The target is an HPr-family phosphocarrier protein from Desulfobulbus.

Target sequence: MKTCACDLVVGNRRGVHSRVATRLAGIAAEFGVVLSISRADETVDCSSILDVLALALVEGTNLTLRADGDRAEGALQAALVLLTSQDDS

Starting binder sequence: GDLDENSADARFDRLLANNPEFAQELLRLIREDIGKAPDLARKYKGARLPALIEELEDFREDIVMLAEAASPSLQAEFEQAADKLKEIIDRAKQ

Here is the predicted structure of the unmutated complex.
């Protein structure tokens, strides 16, 4: 079981909105990992699209991204690219 | 629309169309989340509810897009999830 983590700043101009949250859930599903976002004292499982949306993460928010699983490094990298990208794509 | 073959969106759509285990797991996660939506709507009654409804409407539209990308055998299941979410959204607006 691998655990990987990194800090990042949300880069998407619309923040972590529905499409980004859906893609995060997709990464967790694809890689078979537990993918988590932490901000301050709050941590949510990215497999829950609604829990991620409820964080209301705007552009410029500092957060910690963590992946747990055999493919944790790949999942972390994919999610990092997604969350720091300025566009929805 | 057209996507670059190597874009993140094109890769995601190929997984949905060609990897049934991936598509079924994503559908399972979506169904579980839709089950939470009524509780969230009740929790956010008041000033935050319009913003939540906007996010839920966006989520429903994203599920419709997932249905369009999914293999034919799963399209109806994604559409049914979107329809269920629409019912929850409509009820929350009342």
């Amino acid at each position: 079981m691998k655990t990987c983590a990194c800090d990042l700043v949300v880069g998407n101009r619309r923040g972590v909105h529905s499409r980004v949250a859906t893609r995060l859930a997709g990464i967790a599903a694809e890689f078979g990992v537990v993918l988590s976002i932490s901000r301050a004292d709050e941590t949510v499982d990215c497999s829950s699209i609604l829990d991620v949306l409820a964080l209301a993460l705007v552009e410029g928010t500092n957060l910690t991204l963590r992946a747990d699983g055999d493919r944790a490094e790949g999942a972390l990298q994919a999610a990092l690219v997604l969350l720091t990208s300025q566009d929805d794509s | 629309g057209d996507l670059d073959e190597n874009s993140a969106d094109a890769r995601f759509d190929r997984l949905l169309a060609n990897n049934p285990e991936f598509a079924q797991e994503l559908l399972r996660l979506i169904r579980e989340d839709i089950g939470k939506a009524p509780d969230l709507a009740r929790k956010y009654k008041g000033a935050r509810l319009p913003a939540l409804i906007e996010e839920l409407e966006d989520f429903r539209e994203d599920i419709v897009m997932l249905a369009e990308a999914a293999s034919p055998s799963l399209q109806a299941e994604f559409e049914q999830a979107a329809d269920k979410l629409k019912e929850i959204i409509d009820r929350a607006k009342q």

Every structure and outcome here is computed, with nothing measured at the bench.

The first candidate carries the binder substitutions D58E and D62F, both in helix 3. Asp58 only grazes the target, while Asp62 hydrogen-bonds to target Ser18 and holds target Arg19 through a salt bridge and a backbone hydrogen bond. The predicted change in binding is a decrease, so the starting design stays. Phe62 rests against target Arg19 and Thr22, but a ring cannot replace the carboxylate's polar bonds, which probably contributes to the loss.

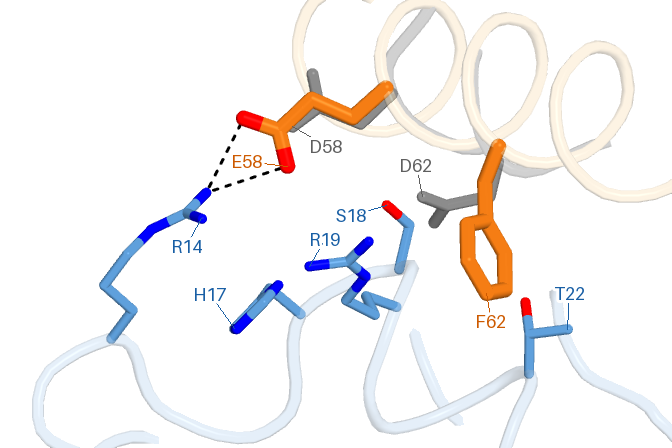
D62F and D58E near target Ser18, Arg19 and Thr22, with old side chains gray, new ones orange and target residues blue. The close-ups each come from a single predicted structure, whose polar contacts are dashed; the text counts only contacts that most of the models share.

Next come L56E and D58N, also in helix 3, where Leu56 lies against target Leu50 and Asp58 brushes target Arg14 and Ser18. My read is a probable loss in predicted affinity. Glu56 hardly reaches Leu50, and Asn58 stays peripheral. A charge is likely a poor partner for that hydrophobic target side chain.

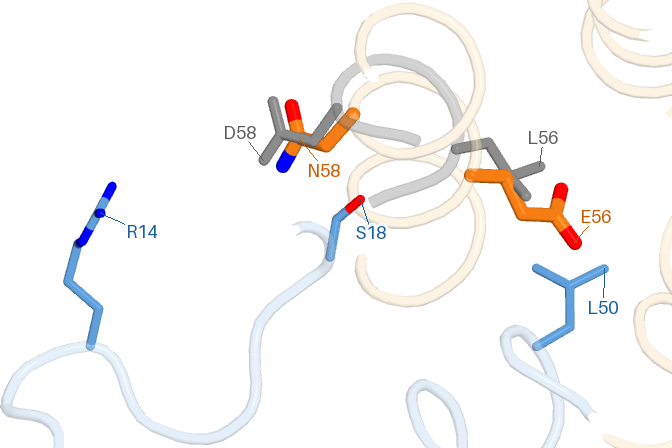
L56E and D58N with target Arg14, Ser18 and Leu50.

In helix 2, L29F replaces a leucine touching target Ser47, and D33N replaces an aspartate that hydrogen-bonds to target Ser48 and the Ile49 and Leu50 backbone. The pair is predicted to be roughly neutral and is not kept. Phe29 adds target Ala25, Ala28 and Ala29, while Asn33 trades the Ser48 bond for one to the Ser47 backbone. The substitutions may each be harmless, or they may cancel.

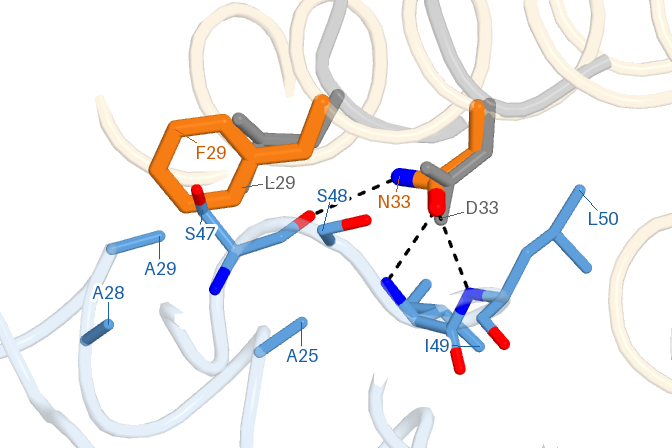
D33N and L29F with target Ala25, Ala28, Ala29 and Ser47 through Leu50.

F22N and D62Q change the helix 2 ring covering target Gly26, Ala29 and Glu30, and the aspartate paired with target Arg19. Were the binder to adopt both, a large loss of binding would be expected. Asn22 retains only Glu30, and Gln62 hydrogen-bonds to target Arg23 but gives up the salt bridge. Lost packing and lost charge could both matter.

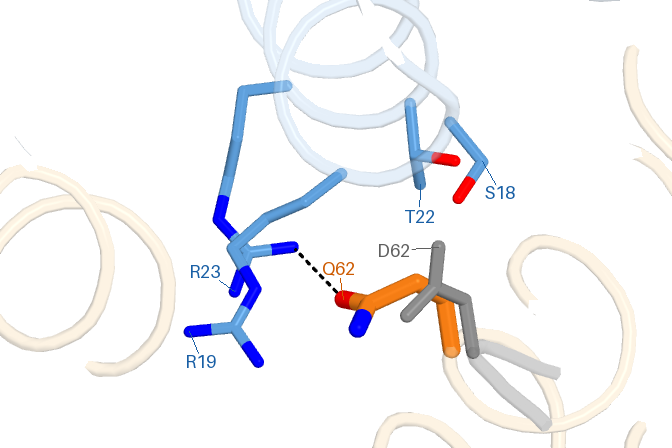
D62Q with target Ser18, Arg19, Thr22 and Arg23.

R11A and D62W alter two salt-bridging residues: Arg11 in helix 1, paired with target Glu30, and Asp62, paired with target Arg19. In the prediction, this binder falls far behind the best design so far. Ala11 has no stable contact, while Trp62 leans on Arg19 and hydrogen-bonds to target Thr22. That apparently cannot repay two charge pairs.

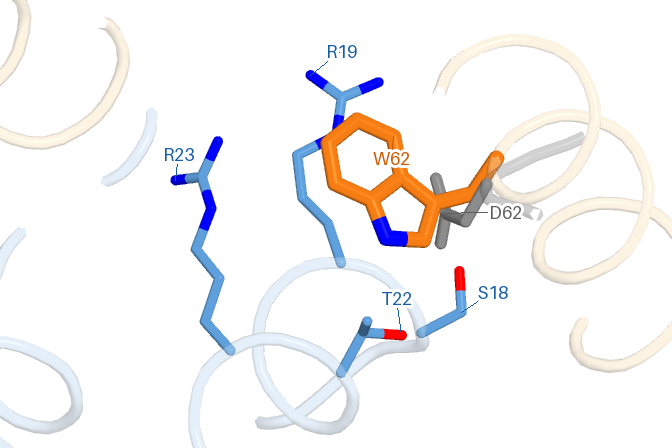
D62W with target Ser18, Arg19, Thr22 and Arg23.

D9E and L29H replace a helix 1 aspartate bridging to target Arg23 and the leucine beside target Ser47. Computed binding decreases. Glu9 reaches both Arg19 and Arg23 of the target, and His29 still touches Ser47, so the contacts do not explain the decline.

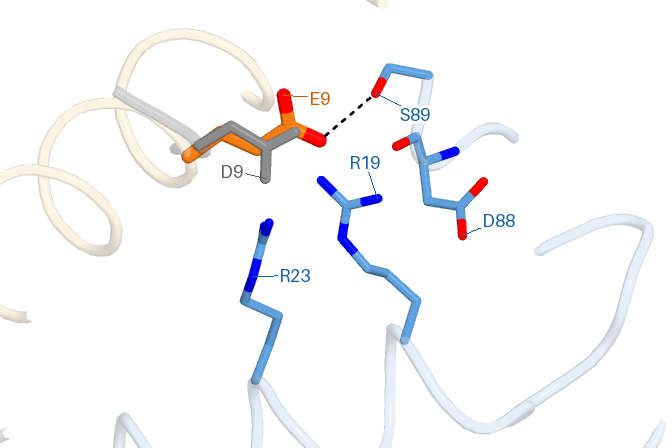
D9E with target Arg19 and Arg23.

A8H and A37F enlarge two alanines: Ala8 in helix 1 has no lasting partner, and Ala37 in helix 2 skims target Leu50. I read the prediction as probably no real difference. His8 reaches target Val81 and Leu82, and Phe37 settles on Leu50. Losses elsewhere may offset this, including the backbone hydrogen bond from binder Phe59 to target Ser18. Neither substitution is retained.

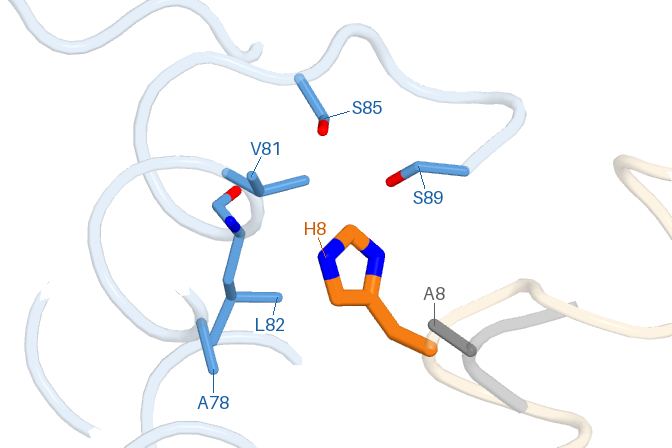
A8H with target Val81 and Leu82.

F12W changes the helix 1 ring resting on target Arg23, and L26I the helix 2 leucine against target Ala25. The combination is modelled as unfavorable for binding. Trp12 spreads over target Thr22, Arg23 and Gly26, but Ile26 makes only glancing contacts. Isoleucine's branch near the backbone may fit poorly, or the larger ring may shift its neighbors.

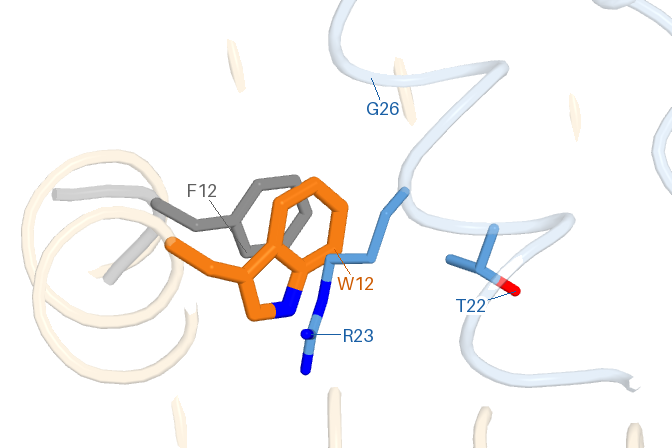
F12W with target Thr22, Arg23 and Gly26.

D58I and D62S return to the peripheral Asp58 and to Asp62, bonded to target Ser18 and Arg19. If the binder took these on, predicted binding would drop sharply. Ile58 meets Ser18, but Ser62 holds nothing consistently. A short, neutral side chain probably leaves Arg19 without a good partner.

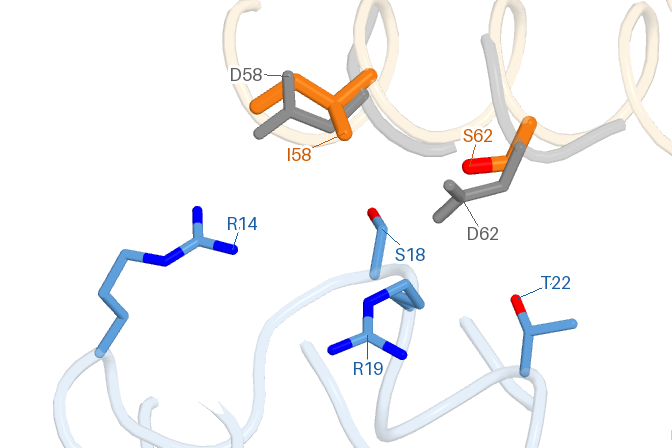
D62S and D58I with target Arg14, Ser18 and Arg19.

F22L and D58P replace the ring over target Gly26, Ala29 and Glu30 and the aspartate brushing target Ser18. This binder roughly matches the best design so far in computed binding and is set aside. Leu22 keeps Ala29 and Glu30, suggesting a smaller hydrophobic group can serve. Pro58 stays marginal, with no evident net cost despite proline's tendency to disrupt helices.

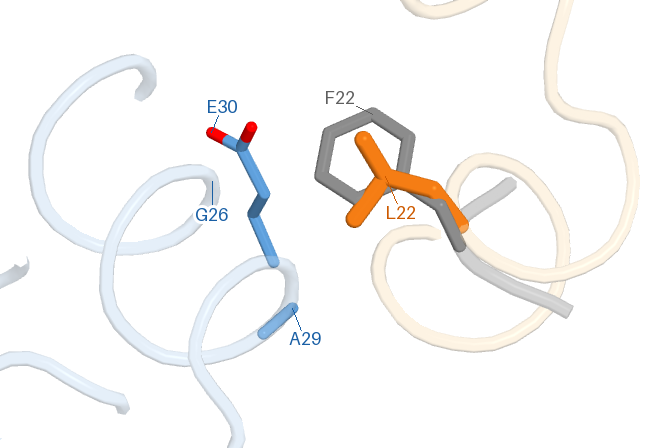
F22L with target Gly26, Ala29 and Glu30.

F12R and E55R put arginines where Phe12 meets target Arg23 and where Glu55, in helix 3, meets target Leu53. The predicted change is a large decrease in binding. Arg12 sits close to Arg23, so repulsion between like charges is a likely cause, although Arg55 also loses most of the Leu53 contact.

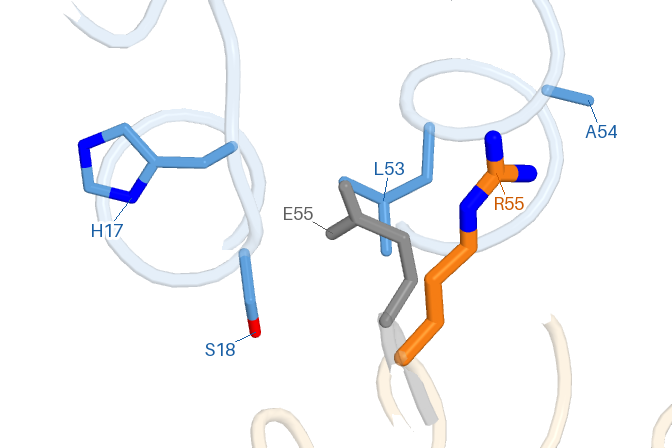
E55R with target Leu53 and Ala54.

Still on the starting design, F12Q and L26F replace the residues touching target Arg23 and Ala25, respectively. My read is a probable gain in predicted affinity, and this becomes the best design so far. Gln12 hydrogen-bonds to both the side chain and backbone of Arg23, while Phe26 covers target Thr22 and Gly26. Binder Asp13 also gains a salt bridge to Arg23, and binder Ala8 meets target Ile27. An amide plausibly suits the arginine, and glycine leaves room for a ring, but neither substitution can be credited alone.

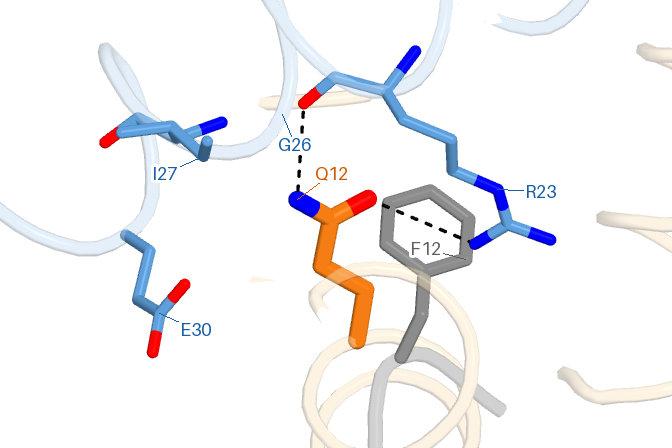
F12Q with target Arg23, Gly26 and Ile27.

On this new background, D62F and M65E change the aspartate bonded to target Ser18 and Arg19 and a helix 3 methionine grazing Arg19. The pair is computed to be about neutral and is not carried forward. Phe62 lies against target Arg19, Thr22 and Arg23, while Glu65 takes over the salt bridge. This suggests the acid facing Arg19 can come from a neighboring helical turn.

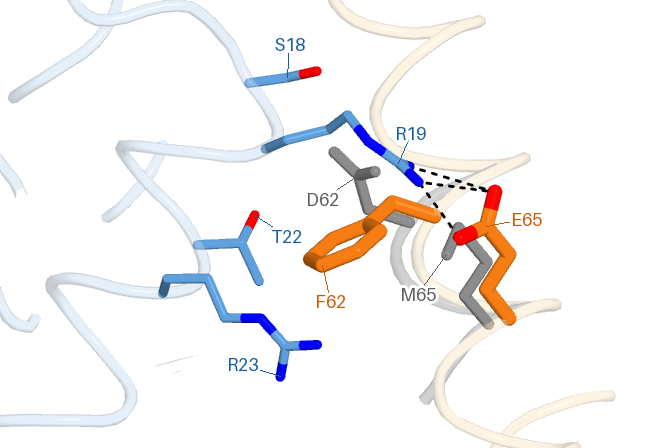
D62F and M65E with target Arg19, Thr22 and Arg23.

D2Y changes a loop residue with no regular target contact, and L15F a helix 1 leucine against target Glu30. Were the binder to carry both, modelled binding would be much weaker. Tyr2 finds target Arg19 and Phe15 keeps Glu30, but binder Ala8, Gln12 and Glu25 lose packing contacts. The added bulk may displace helix 1.

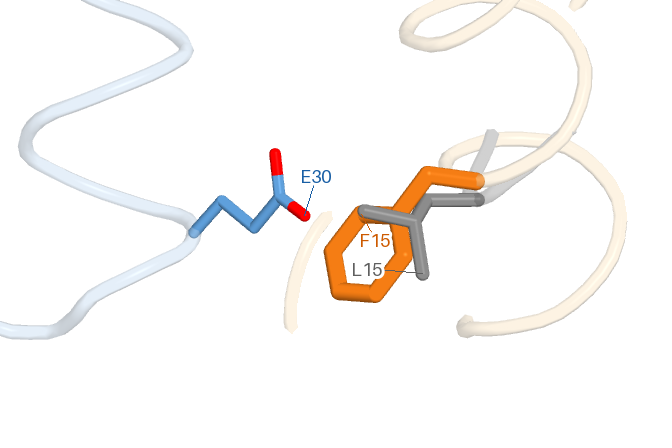
L15F with target Glu30.

D13E and L15W alter the aspartate bridging to target Arg23 and the same leucine on target Glu30. This binder is predicted to trail the best design so far by a wide margin. Glu13 disengages, Trp15 scarcely reaches Glu30, and binder Arg11 loses its salt bridge. Again, this stretch of helix 1 seems to have little room for larger side chains.

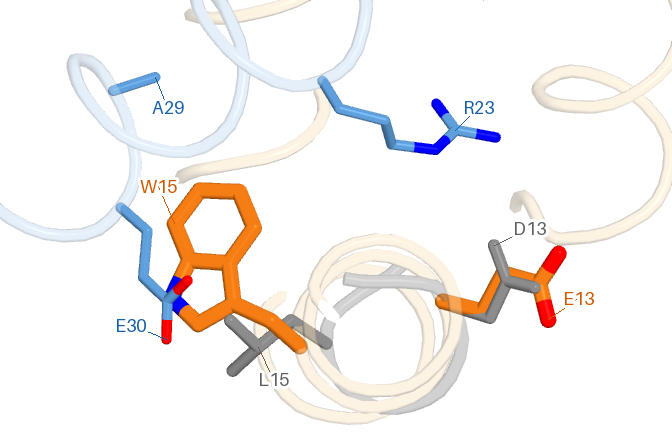
L15W and D13E with target Arg23, Ala29 and Glu30.

Q12Y and D62E replace the glutamine bonded to target Arg23 and the aspartate bonded to target Ser18 and Arg19. The computed change in binding is a steep decrease. Both new residues touch their arginines without making the polar bonds. Glu62 keeps its charge yet forms no salt bridge, so reach and geometry probably matter too.

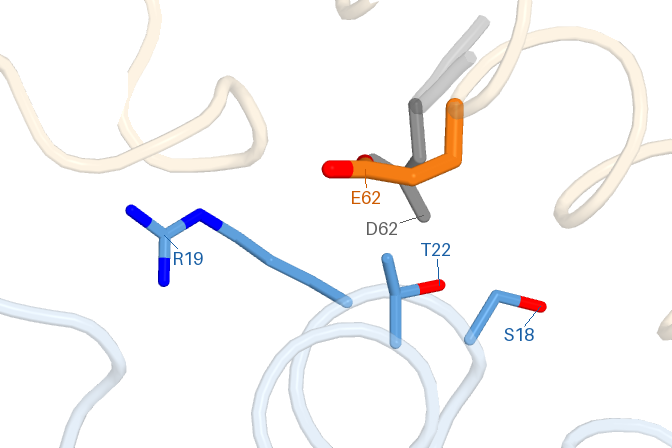
D62E with target Ser18, Arg19 and Thr22.

D9E and D33N change the aspartate paired with target Arg23 and the one bonded to target Ser48, Ile49 and Leu50. I read this as a probable gain in predicted affinity, and both are kept. Glu9 preserves the salt bridge, Asn33 hydrogen-bonds to the target backbone at Ser47, Ile49 and Leu50, and binder Leu29 gains target Ala25 and Ile49. Helix 2 may sit more snugly. Each substitution appeared earlier in a candidate that brought no gain, so the partner substitution or the background seems to matter.

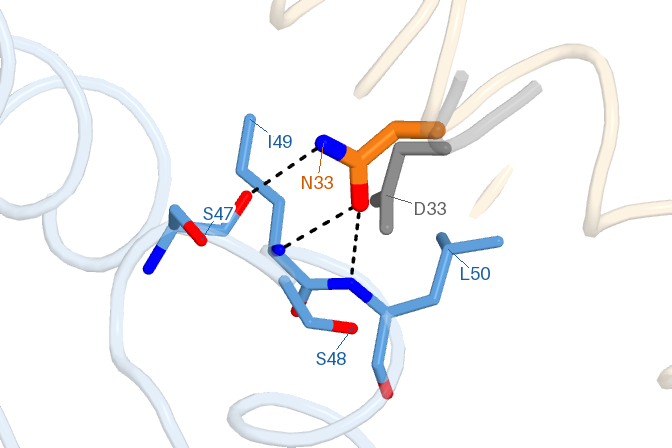
D33N with target Ser47, Ser48, Ile49 and Leu50.

The best design overall carries D9E, F12Q, L26F and D33N and is predicted to bind better than the start, with a confidently modelled interface.

Final sequence: GDLDENSAEARQDRLLANNPEFAQEFLRLIRENIGKAPDLARKYKGARLPALIEELEDFREDIVMLAEAASPSLQAEFEQAADKLKEIIDRAKQ

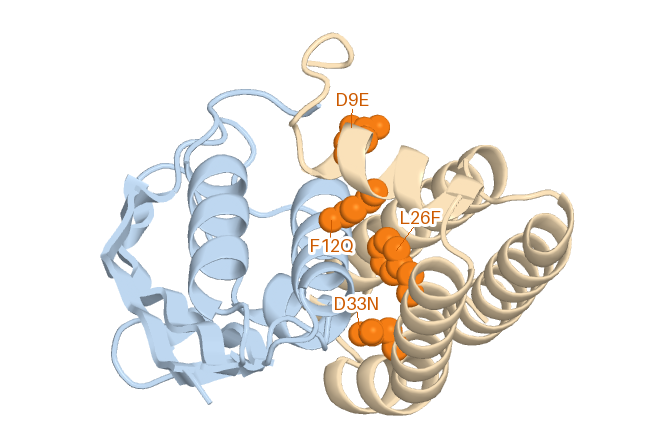
The final complex, with the target pale blue, the binder pale orange and side chains that differ from the start as orange spheres.

The predictions favor a binder that meets the target's arginines with well-placed acids and amides. Target Arg23 is served by binder Glu9, Gln12 and Asp13. Target Ser18 and Arg19 suit a short aspartate at binder position 62, although Phe62 with Glu65 does about as well. Binder Arg11 and Leu15 supply charge and packing at target Glu30.

Around these polar contacts, the favored binder has a hydrophobic side chain at 22, a ring at 26 over target Thr22 and Gly26, and leucine at 29. Its Asn33 bonds to the target backbone around Ile49, while its Leu40 and Phe59 cover target Leu50. Because substitutions came in pairs, the cautions are inferences: avoid a positive charge at binder position 12, bulky aromatics at 15, a small polar residue at 22, an acid at 56, and removing Asp62 without another acid placed to reach target Arg19.